# Antibody variants against an SseB-like protein

The target is a type III secretion system SseB-like protein from Actinomycetes: MSQQPERPPGPPITEEMREQARQTPDSWLYIVDPGYQESGENIPPEGVVGAYRIDSEGEIDEEFHHNDEYEPSEQSITMPEPTNELERVLQRVATGEAPEADLPPAVLDSDLLLYAPETDDDAIYAAEMTDGSRLVPACTSVARVPEGWPGYRTVPGSALPELLDGLDLGLNLDEGLRAVIPHSVIMETAASRG

The starting antibody Fv, numbered sequentially along each chain, is: VH: QVQLVQSGAEVKKPGASVKVSCKASGYLVFEPKVNWVRQAPGQGLEWMGWIDPDDGDTNYAQKVQGRVTMTADTSTSTAYMDLRSLRSDDTAVYYCARPPNLKHKSVMAVWGQGTTVTVSS VL: DIVMTQTPLSLSVTPGQPASISCKSSQSPPPFNIETYAYWYLQKPGQPPQLLIYKTSNRASGVPDRFSGSGSGTDFTLKISRVEAEDVGIYYCMQNHASTPTFGQGTKVEIK

In silico complex, binder last:
Amino acid sequence: MSQQPERPPGPPITEEMREQARQTPDSWLYIVDPGYQESGENIPPEGVVGAYRIDSEGEIDEEFHHNDEYEPSEQSITMPEPTNELERVLQRVATGEAPEADLPPAVLDSDLLLYAPETDDDAIYAAEMTDGSRLVPACTSVARVPEGWPGYRTVPGSALPELLDGLDLGLNLDEGLRAVIPHSVIMETAASRG
Amino acid sequence: QVQLVQSGAEVKKPGASVKVSCKASGYLVFEPKVNWVRQAPGQGLEWMGWIDPDDGDTNYAQKVQGRVTMTADTSTSTAYMDLRSLRSDDTAVYYCARPPNLKHKSVMAVWGQGTTVTVSS
Amino acid sequence: DIVMTQTPLSLSVTPGQPASISCKSSQSPPPFNIETYAYWYLQKPGQPPQLLIYKTSNRASGVPDRFSGSGSGTDFTLKISRVEAEDVGIYYCMQNHASTPTFGQGTKVEIK
């Protein structure tokens, strides 16, 4: 038994939409992702967000029929503006435009903001996950640091092989777009750069 | 590349239940729908349902409706499929499958290794 | 439910020769203009299914260009331009309209 609320309704139905619908009874009013409109005149099926039904009297049925094959354009995917190259790599991996294998080198080439209770503290602090595993929380930029953090220390990614001491790296754990990179992968990546 | 790692093989008697786990192992953490597909010996692929870890929504195939519960634990990136009131014709390899990234959400590109469930009296 | 029907159910091919597998879907109603995308999987012996083709004609990452998909409406085709020994296995077509996947029966491809 589904208990979740229906997905957010489609875009607001304007009076202009209603006027147009009265002229096209027994049809569909399609909602198109604006990013697909800029790329060409033909809208592929995956560029359609959904549709409203127009009944035989020209009235719009307010139930929004979502297109389960819809693929949001880059313009429509909601992600924070990237502030550095690591964040650009992270987003490209998230959309399938780059392989995950690009992440460890990008981490090594970046400065990271590791969780710390005080700015002068040289210790490595771990967060415990619900399965009991532990990892080192880090952020990819100041913009990603949660307000609840007491502080952070900035380290070069190239220092991580020695700093992590067997703990995995957790990137941007309070964000929707998160990553966890095993310490072994960071070490292997650093070694391959010799 | 995200990989899906499933729990080990199970041997059950008729009337029992089985719970199969499917853990995502990759660097990027996102929570796409996880599909469950089974394959009886010598037979084709049969979709069983999906769970959306983001909101807990599910969709079950009619054949297993009422006997299956799919859940997810987003903190461990693990999905679960619990099949109850097992019968001998539930003997199958059970797979989880999901999209590879945030852009191709409708595509089952990543598959677990499969979990053999044997139901015998 | 949309039914996917594959032909042939078995295919024996001389290495280097082409192969073609057909898949037909039962109809689905609007609202969306496209009726169905086809997806193609190869299941090699002892392995999970592997995606070959998504959305009718797009090759998945790492899939050789000897594999191609085509089709429209309810009729879909997978072609292998030159069958190699590593292509042995069972091929499935699938559709995923309204997030309710259904698979074809499978086509076993063997080398003779």

All structures and outcomes here come from computation, and none reflects a measured affinity.

## 1. Heavy N101I

Heavy Asn101, in CDR-H3, rests against target Thr95 and Gly96. Is predicted binding preserved, improved or reduced following N101I?

It is reduced, and the starting design remains the current lead. The mutant cannot be placed reliably, so its contacts are unknown. A branched, nonpolar side chain may fit poorly at this helix end.

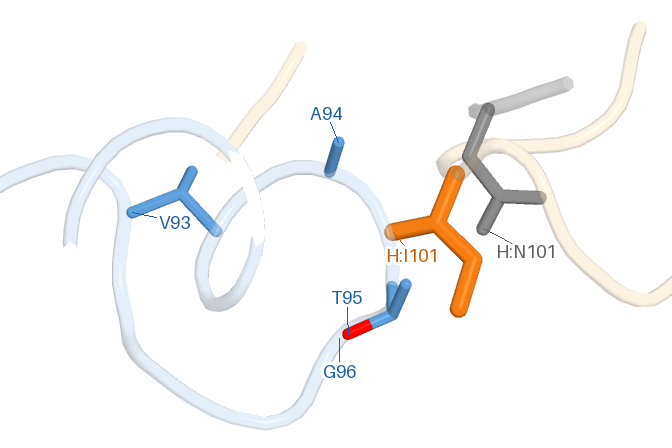
Heavy N101I near target Thr95 and Gly96, with the old side chain gray, the new one orange and target residues blue. Only one of the repeated predictions is pictured each time, with dashes for its possible hydrogen bonds; the text goes by what most predictions agree on, which may be fewer bonds.

## 2. Light F32N

Light Phe32, in CDR-L1, contacts target Tyr30, Val48, Gly50, Ala51 and His65 through Asn67. Does F32N outperform the current lead in predicted binding?

Yes, it does, and it becomes the current lead. Asn32 holds no stable contact, and light Pro31 leaves target Trp28 and Tyr30. However, heavy Asp73 and light Glu35 gain hydrogen bonds to target Thr130 and Ile43, respectively. Removing the ring may let the whole antibody settle differently.

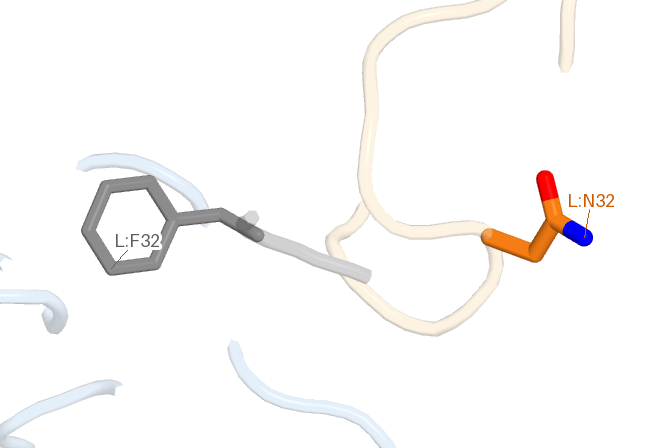
Light F32N, with the old binder superimposed on the new pose and no target residue near enough to draw.

## 3. Light Y37W

Light Tyr37, in CDR-L1, lies against target Pro44 through Glu46 and hydrogen-bonds to Glu46. Is Y37W predicted to be affinity-enhancing, affinity-reducing or neutral?

It is neutral, so the current lead stays. Trp37 keeps only the Pro45 contact. Its broader ring may make up for the lost interactions.

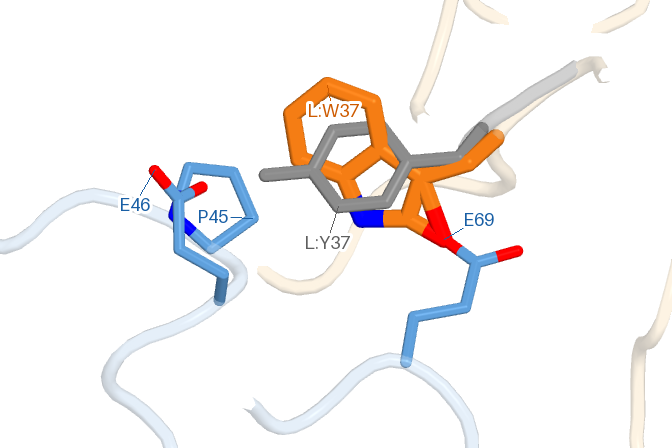
Light Y37W near target Pro45, Glu46 and Glu69, with the old binder superimposed on the new pose.

## 4. Heavy Y27R/D55N

Heavy Tyr27, in CDR-H1, nestles among target Leu103, Pro104, Ile181, Pro182 and Val185, with backbone hydrogen bonds to Glu100 and Val180. Heavy Asp55, in CDR-H2, has no stable contact. Does Y27R/D55N help or harm predicted binding?

It harms it greatly and is dropped. No reliable pose emerges. Placing a charge in Tyr27's nonpolar site is the likelier cause, though the mutations are not tested separately.

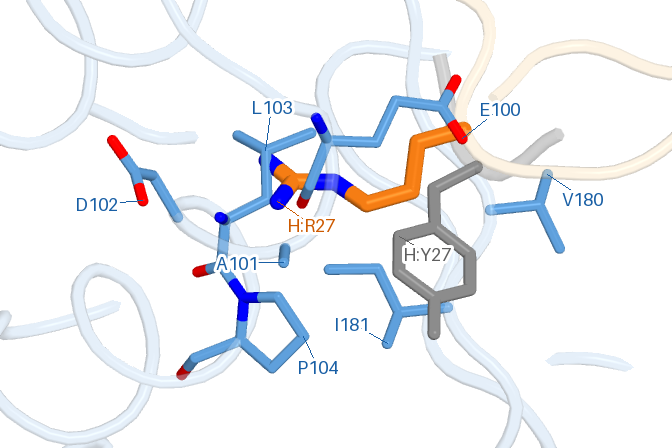
Heavy Y27R, superimposed on the earlier pose, near target Glu100, Leu103, Pro104 and Ile181.

## 5. Heavy K33H

Heavy Lys33, in CDR-H1, only grazes target Asp68. How does K33H alter the predicted interaction?

The interaction is sharply diminished, so Lys33 stays. The mutant's placement is uncertain. So slight a contact hardly explains the loss, but lysine may supply an attraction to this acidic loop that mostly uncharged histidine cannot.

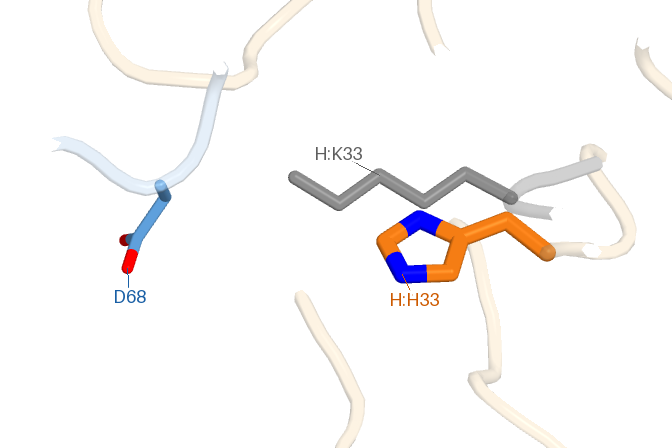
Heavy K33H beside target Asp68.

## 6. Heavy L28V/V29D

In CDR-H1, heavy Leu28 contacts target Leu90, Val93, Ala94 and Leu177, while heavy Val29 pairs backbones with target Arg178. Does L28V/V29D preserve, improve or reduce predicted binding?

It improves it greatly and becomes the current lead. Val28 still reaches Leu90 and Val93, and Asp29 adds a salt bridge to Arg178 while keeping the backbone bond. That charge pair plausibly drives the gain, although the smaller Val28 may contribute.

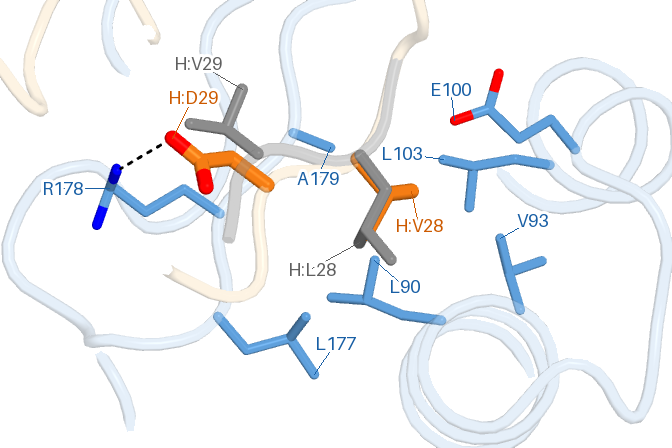
Heavy L28V/V29D near target Leu90, Val93, Leu177 and Arg178.

## 7. Heavy E31N/light N96R

Heavy Glu31, in CDR-H1, forms a salt bridge with target Arg178, and light Asn96, in CDR-L3, just brushes target Glu69. Is this mutant expected to bind better than the current lead?

Yes, and both mutations are carried forward. Asn31 hydrogen-bonds to Arg178, Arg96 forms a salt bridge with Glu69, and heavy Lys105 gains contacts with target Glu71 and Pro72. With heavy Asp29 already pairing with Arg178, a second acid may be dispensable, while arginine suits the acidic loop.

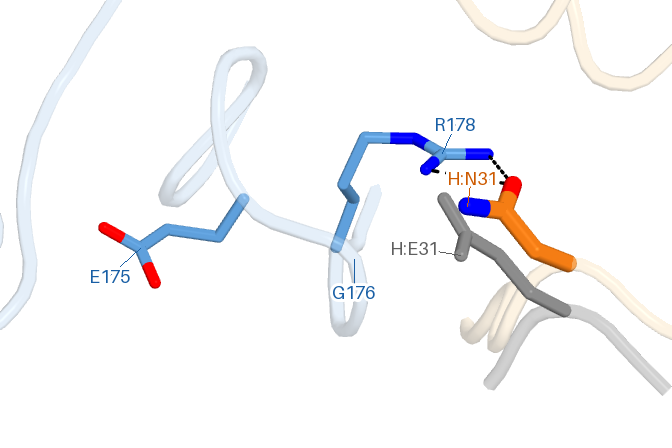
Heavy E31N near target Glu175, Gly176 and Arg178.

## 8. Heavy D29V/light I34V

Heavy Asp29 pairs with target Arg178, and light Ile34, in CDR-L1, touches target Tyr30, Val48, Gly50 and Asn67. Are these mutations affinity-enhancing, affinity-reducing or neutral in the model?

They reduce predicted affinity and are dropped. Val29 keeps the backbone bond but loses the salt bridge, and Val34 reaches only Val48. Heavy Asn31 also loses its bond to Arg178. Lost charge pairing, thinner packing or both could be responsible.

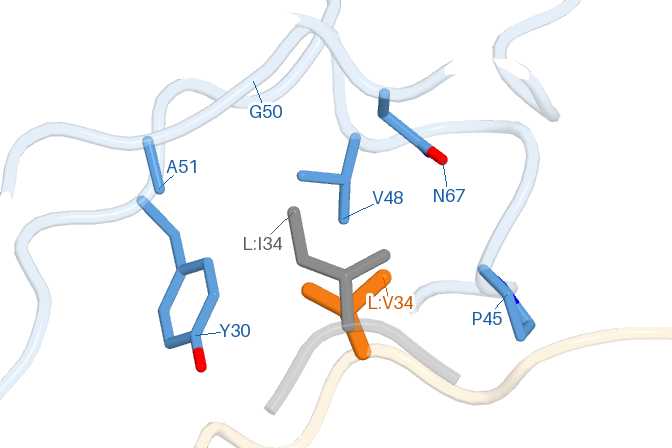
Light I34V near target Tyr30, Val48, Gly50 and Asn67.

## 9. Heavy N31S/light E35L

Heavy Asn31 hydrogen-bonds to target Arg178, and light Glu35, in CDR-L1, leans on target Pro45. Does this pair of mutations help or harm computed binding?

It harms it, and the current lead stands. Ser31 still bonds to Arg178, but Leu35 shifts to target Asn67, and light Pro31 and Asn32 lose the contacts they now make with target Trp28. This suggests a disturbed CDR-L1, without clearing either mutation.

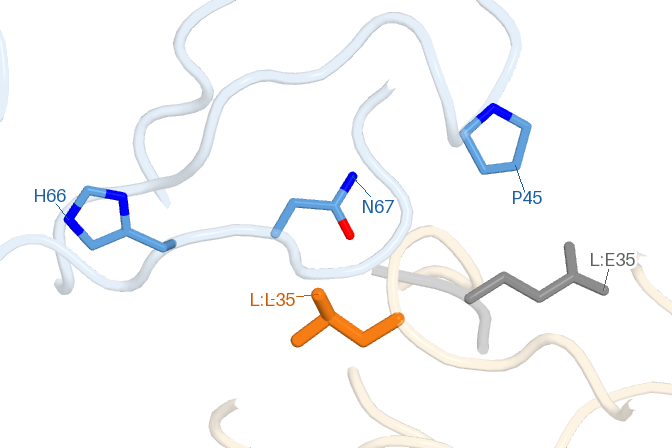
Light E35L near target Pro45, His66 and Asn67.

## 10. Light R96K/S99I

In CDR-L3, light Arg96 pairs with target Glu69, and light Ser99 hydrogen-bonds to target Asp68. How does R96K/S99I change the modelled interaction?

It is diminished, so neither mutation is kept. Lys96 bridges to both acids, while Ile99 trades hydrogen bonds for packing against target His65 and Asn67. Heavy Lys105 and Ser106 lose their bonds to target Glu71. The lost polar contacts may outweigh the gains.

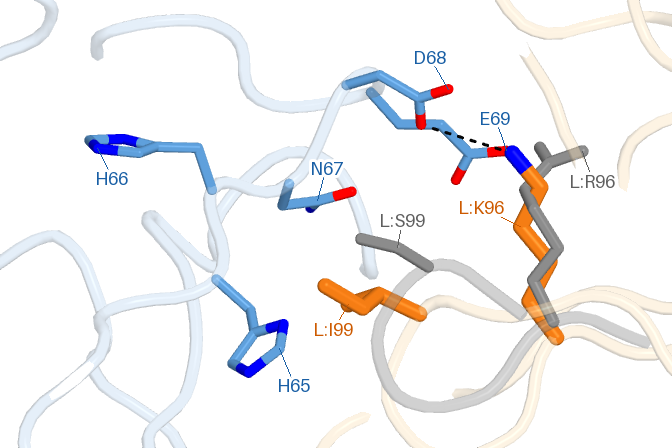
Light R96K/S99I near target His65 through Glu69, with the old binder superimposed on the new pose.

## 11. Heavy Y27V/K105L

Heavy Tyr27 occupies the nonpolar site around target Pro104, and heavy Lys105, in CDR-H3, contacts target Glu71 and Pro72. Is predicted binding preserved, improved or reduced after Y27V/K105L?

It is greatly reduced, and the current lead stays. The mutant has no dependable pose. Valine may be too small to replace the ring, and leucine removes a positive charge near target acids, but their effects cannot be separated.

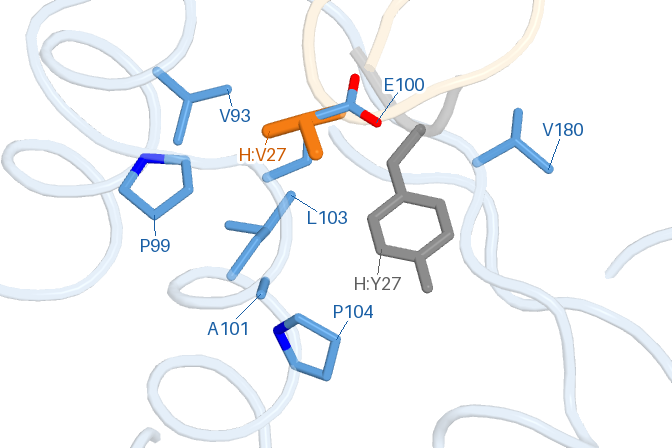
Heavy Y27V, superimposed on the earlier pose, near target Glu100, Leu103, Pro104 and Val180.

## 12. Heavy G26Y/light Y37H

Heavy Gly26, in CDR-H1, skims target Glu100 and Val180, while light Tyr37 contacts target Pro45, Glu46 and Glu69. Does this mutant beat the current lead in predicted binding?

No, it underperforms and is set aside. Tyr26 lies against Glu100, and His37 keeps Pro45 and Glu46 but loses Glu69. Light Ser99 also loses its backbone bond to target Asp68. Replacing flexible glycine or shrinking the light-chain ring could each carry a cost.

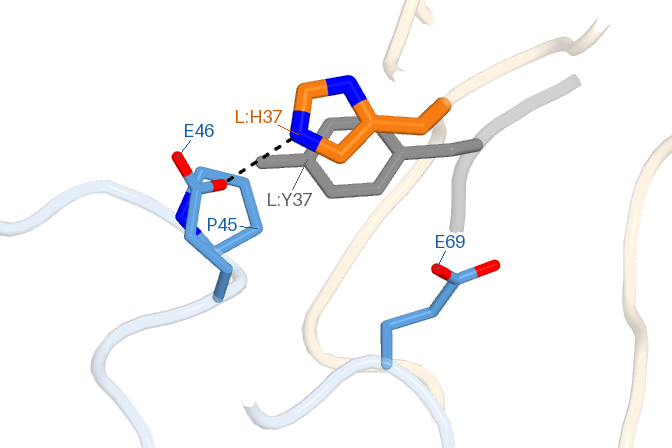
Light Y37H near target Pro45, Glu46 and Glu69.

## 13. Heavy F30T

Heavy Phe30, in CDR-H1, makes only glancing contact with target Ala94, Gly176 and Leu177. Is F30T expected to enhance affinity, reduce it or be neutral?

It strongly reduces predicted affinity, so Phe30 stays. Thr30 settles against Ala94, yet heavy Lys105 and light Pro31 and Asn32 lose contacts. The local contacts do not explain so large a drop; the ring may brace its own loop.

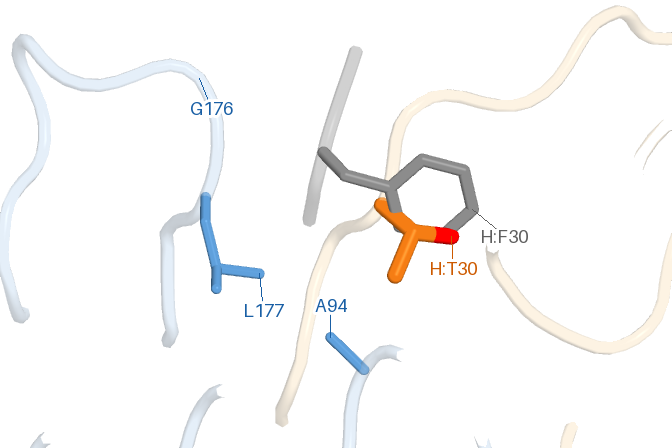
Heavy F30T near target Ala94, Gly176 and Leu177.

## 14. Heavy N101E/S106Y

In CDR-H3, heavy Asn101 touches target Thr95 and Gly96, and heavy Ser106 hydrogen-bonds to target Glu71. Does N101E/S106Y help or harm predicted binding?

It harms it severely and is dropped. Glu101 touches only Thr95, and Tyr106 turns to target Asp68 and Glu69. Heavy Leu102 loses packing against target Ala94, and heavy Lys105 releases target Glu71 and Pro72. Added bulk, or added negative charge against an acidic target, may displace the loop.

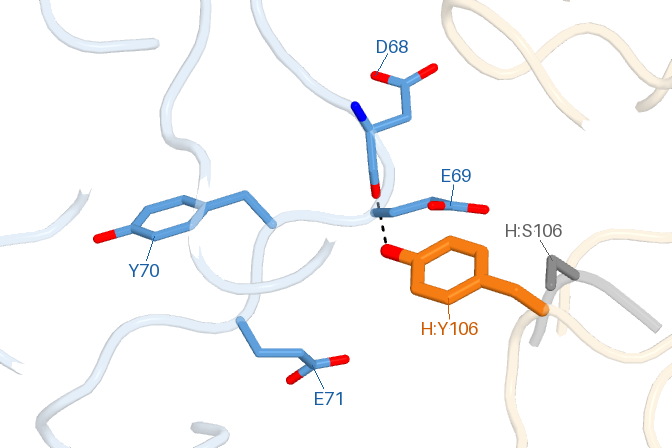
Heavy S106Y near target Asp68 through Glu71.

## What the predictions favor

The best design overall is mutant 7, which carries heavy L28V/V29D/E31N and light F32N/N96R and is predicted to bind far better than the start: VH: QVQLVQSGAEVKKPGASVKVSCKASGYVDFNPKVNWVRQAPGQGLEWMGWIDPDDGDTNYAQKVQGRVTMTADTSTSTAYMDLRSLRSDDTAVYYCARPPNLKHKSVMAVWGQGTTVTVSS VL: DIVMTQTPLSLSVTPGQPASISCKSSQSPPPNNIETYAYWYLQKPGQPPQLLIYKTSNRASGVPDRFSGSGSGTDFTLKISRVEAEDVGIYYCMQRHASTPTFGQGTKVEIK

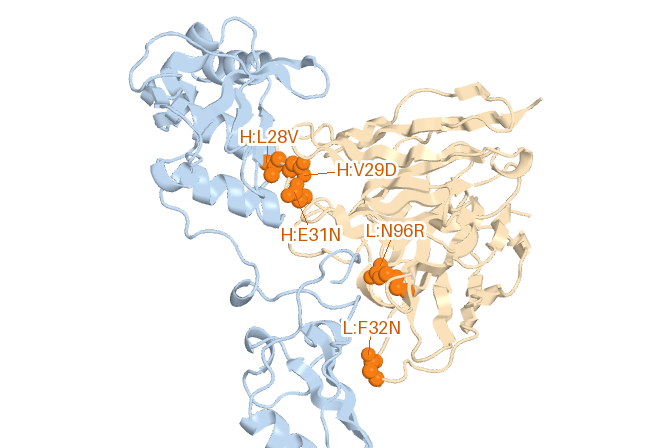
The final complex, with the target pale blue, the binder pale orange and side chains that differ from the start as orange spheres.

The predictions favor a CDR-H1 that combines nonpolar packing with charge pairing. Aromatic heavy Tyr27 sits by target Pro104 and Ile181, and aliphatic heavy Val28 meets target Leu90 and Val93. Acidic heavy Asp29 and polar heavy Asn31 share target Arg178.

Along the target's acidic Asp68, Glu69 and Glu71, they favor positive or small hydrogen-bonding residues: light Arg96 and Ser99, and heavy Lys33, Lys105 and Ser106. In CDR-L1, they favor asparagine over phenylalanine at light 32, isoleucine at light 34 and a large aromatic ring at light 37. Many of these preferences rest on paired mutations and are therefore tentative.

The predictions argue against replacing heavy Tyr27 or Asn101, or swapping those two serines for bulky side chains. They also favor keeping heavy Phe30 and Lys33, where single mutations are very costly even though both residues scarcely reach the target.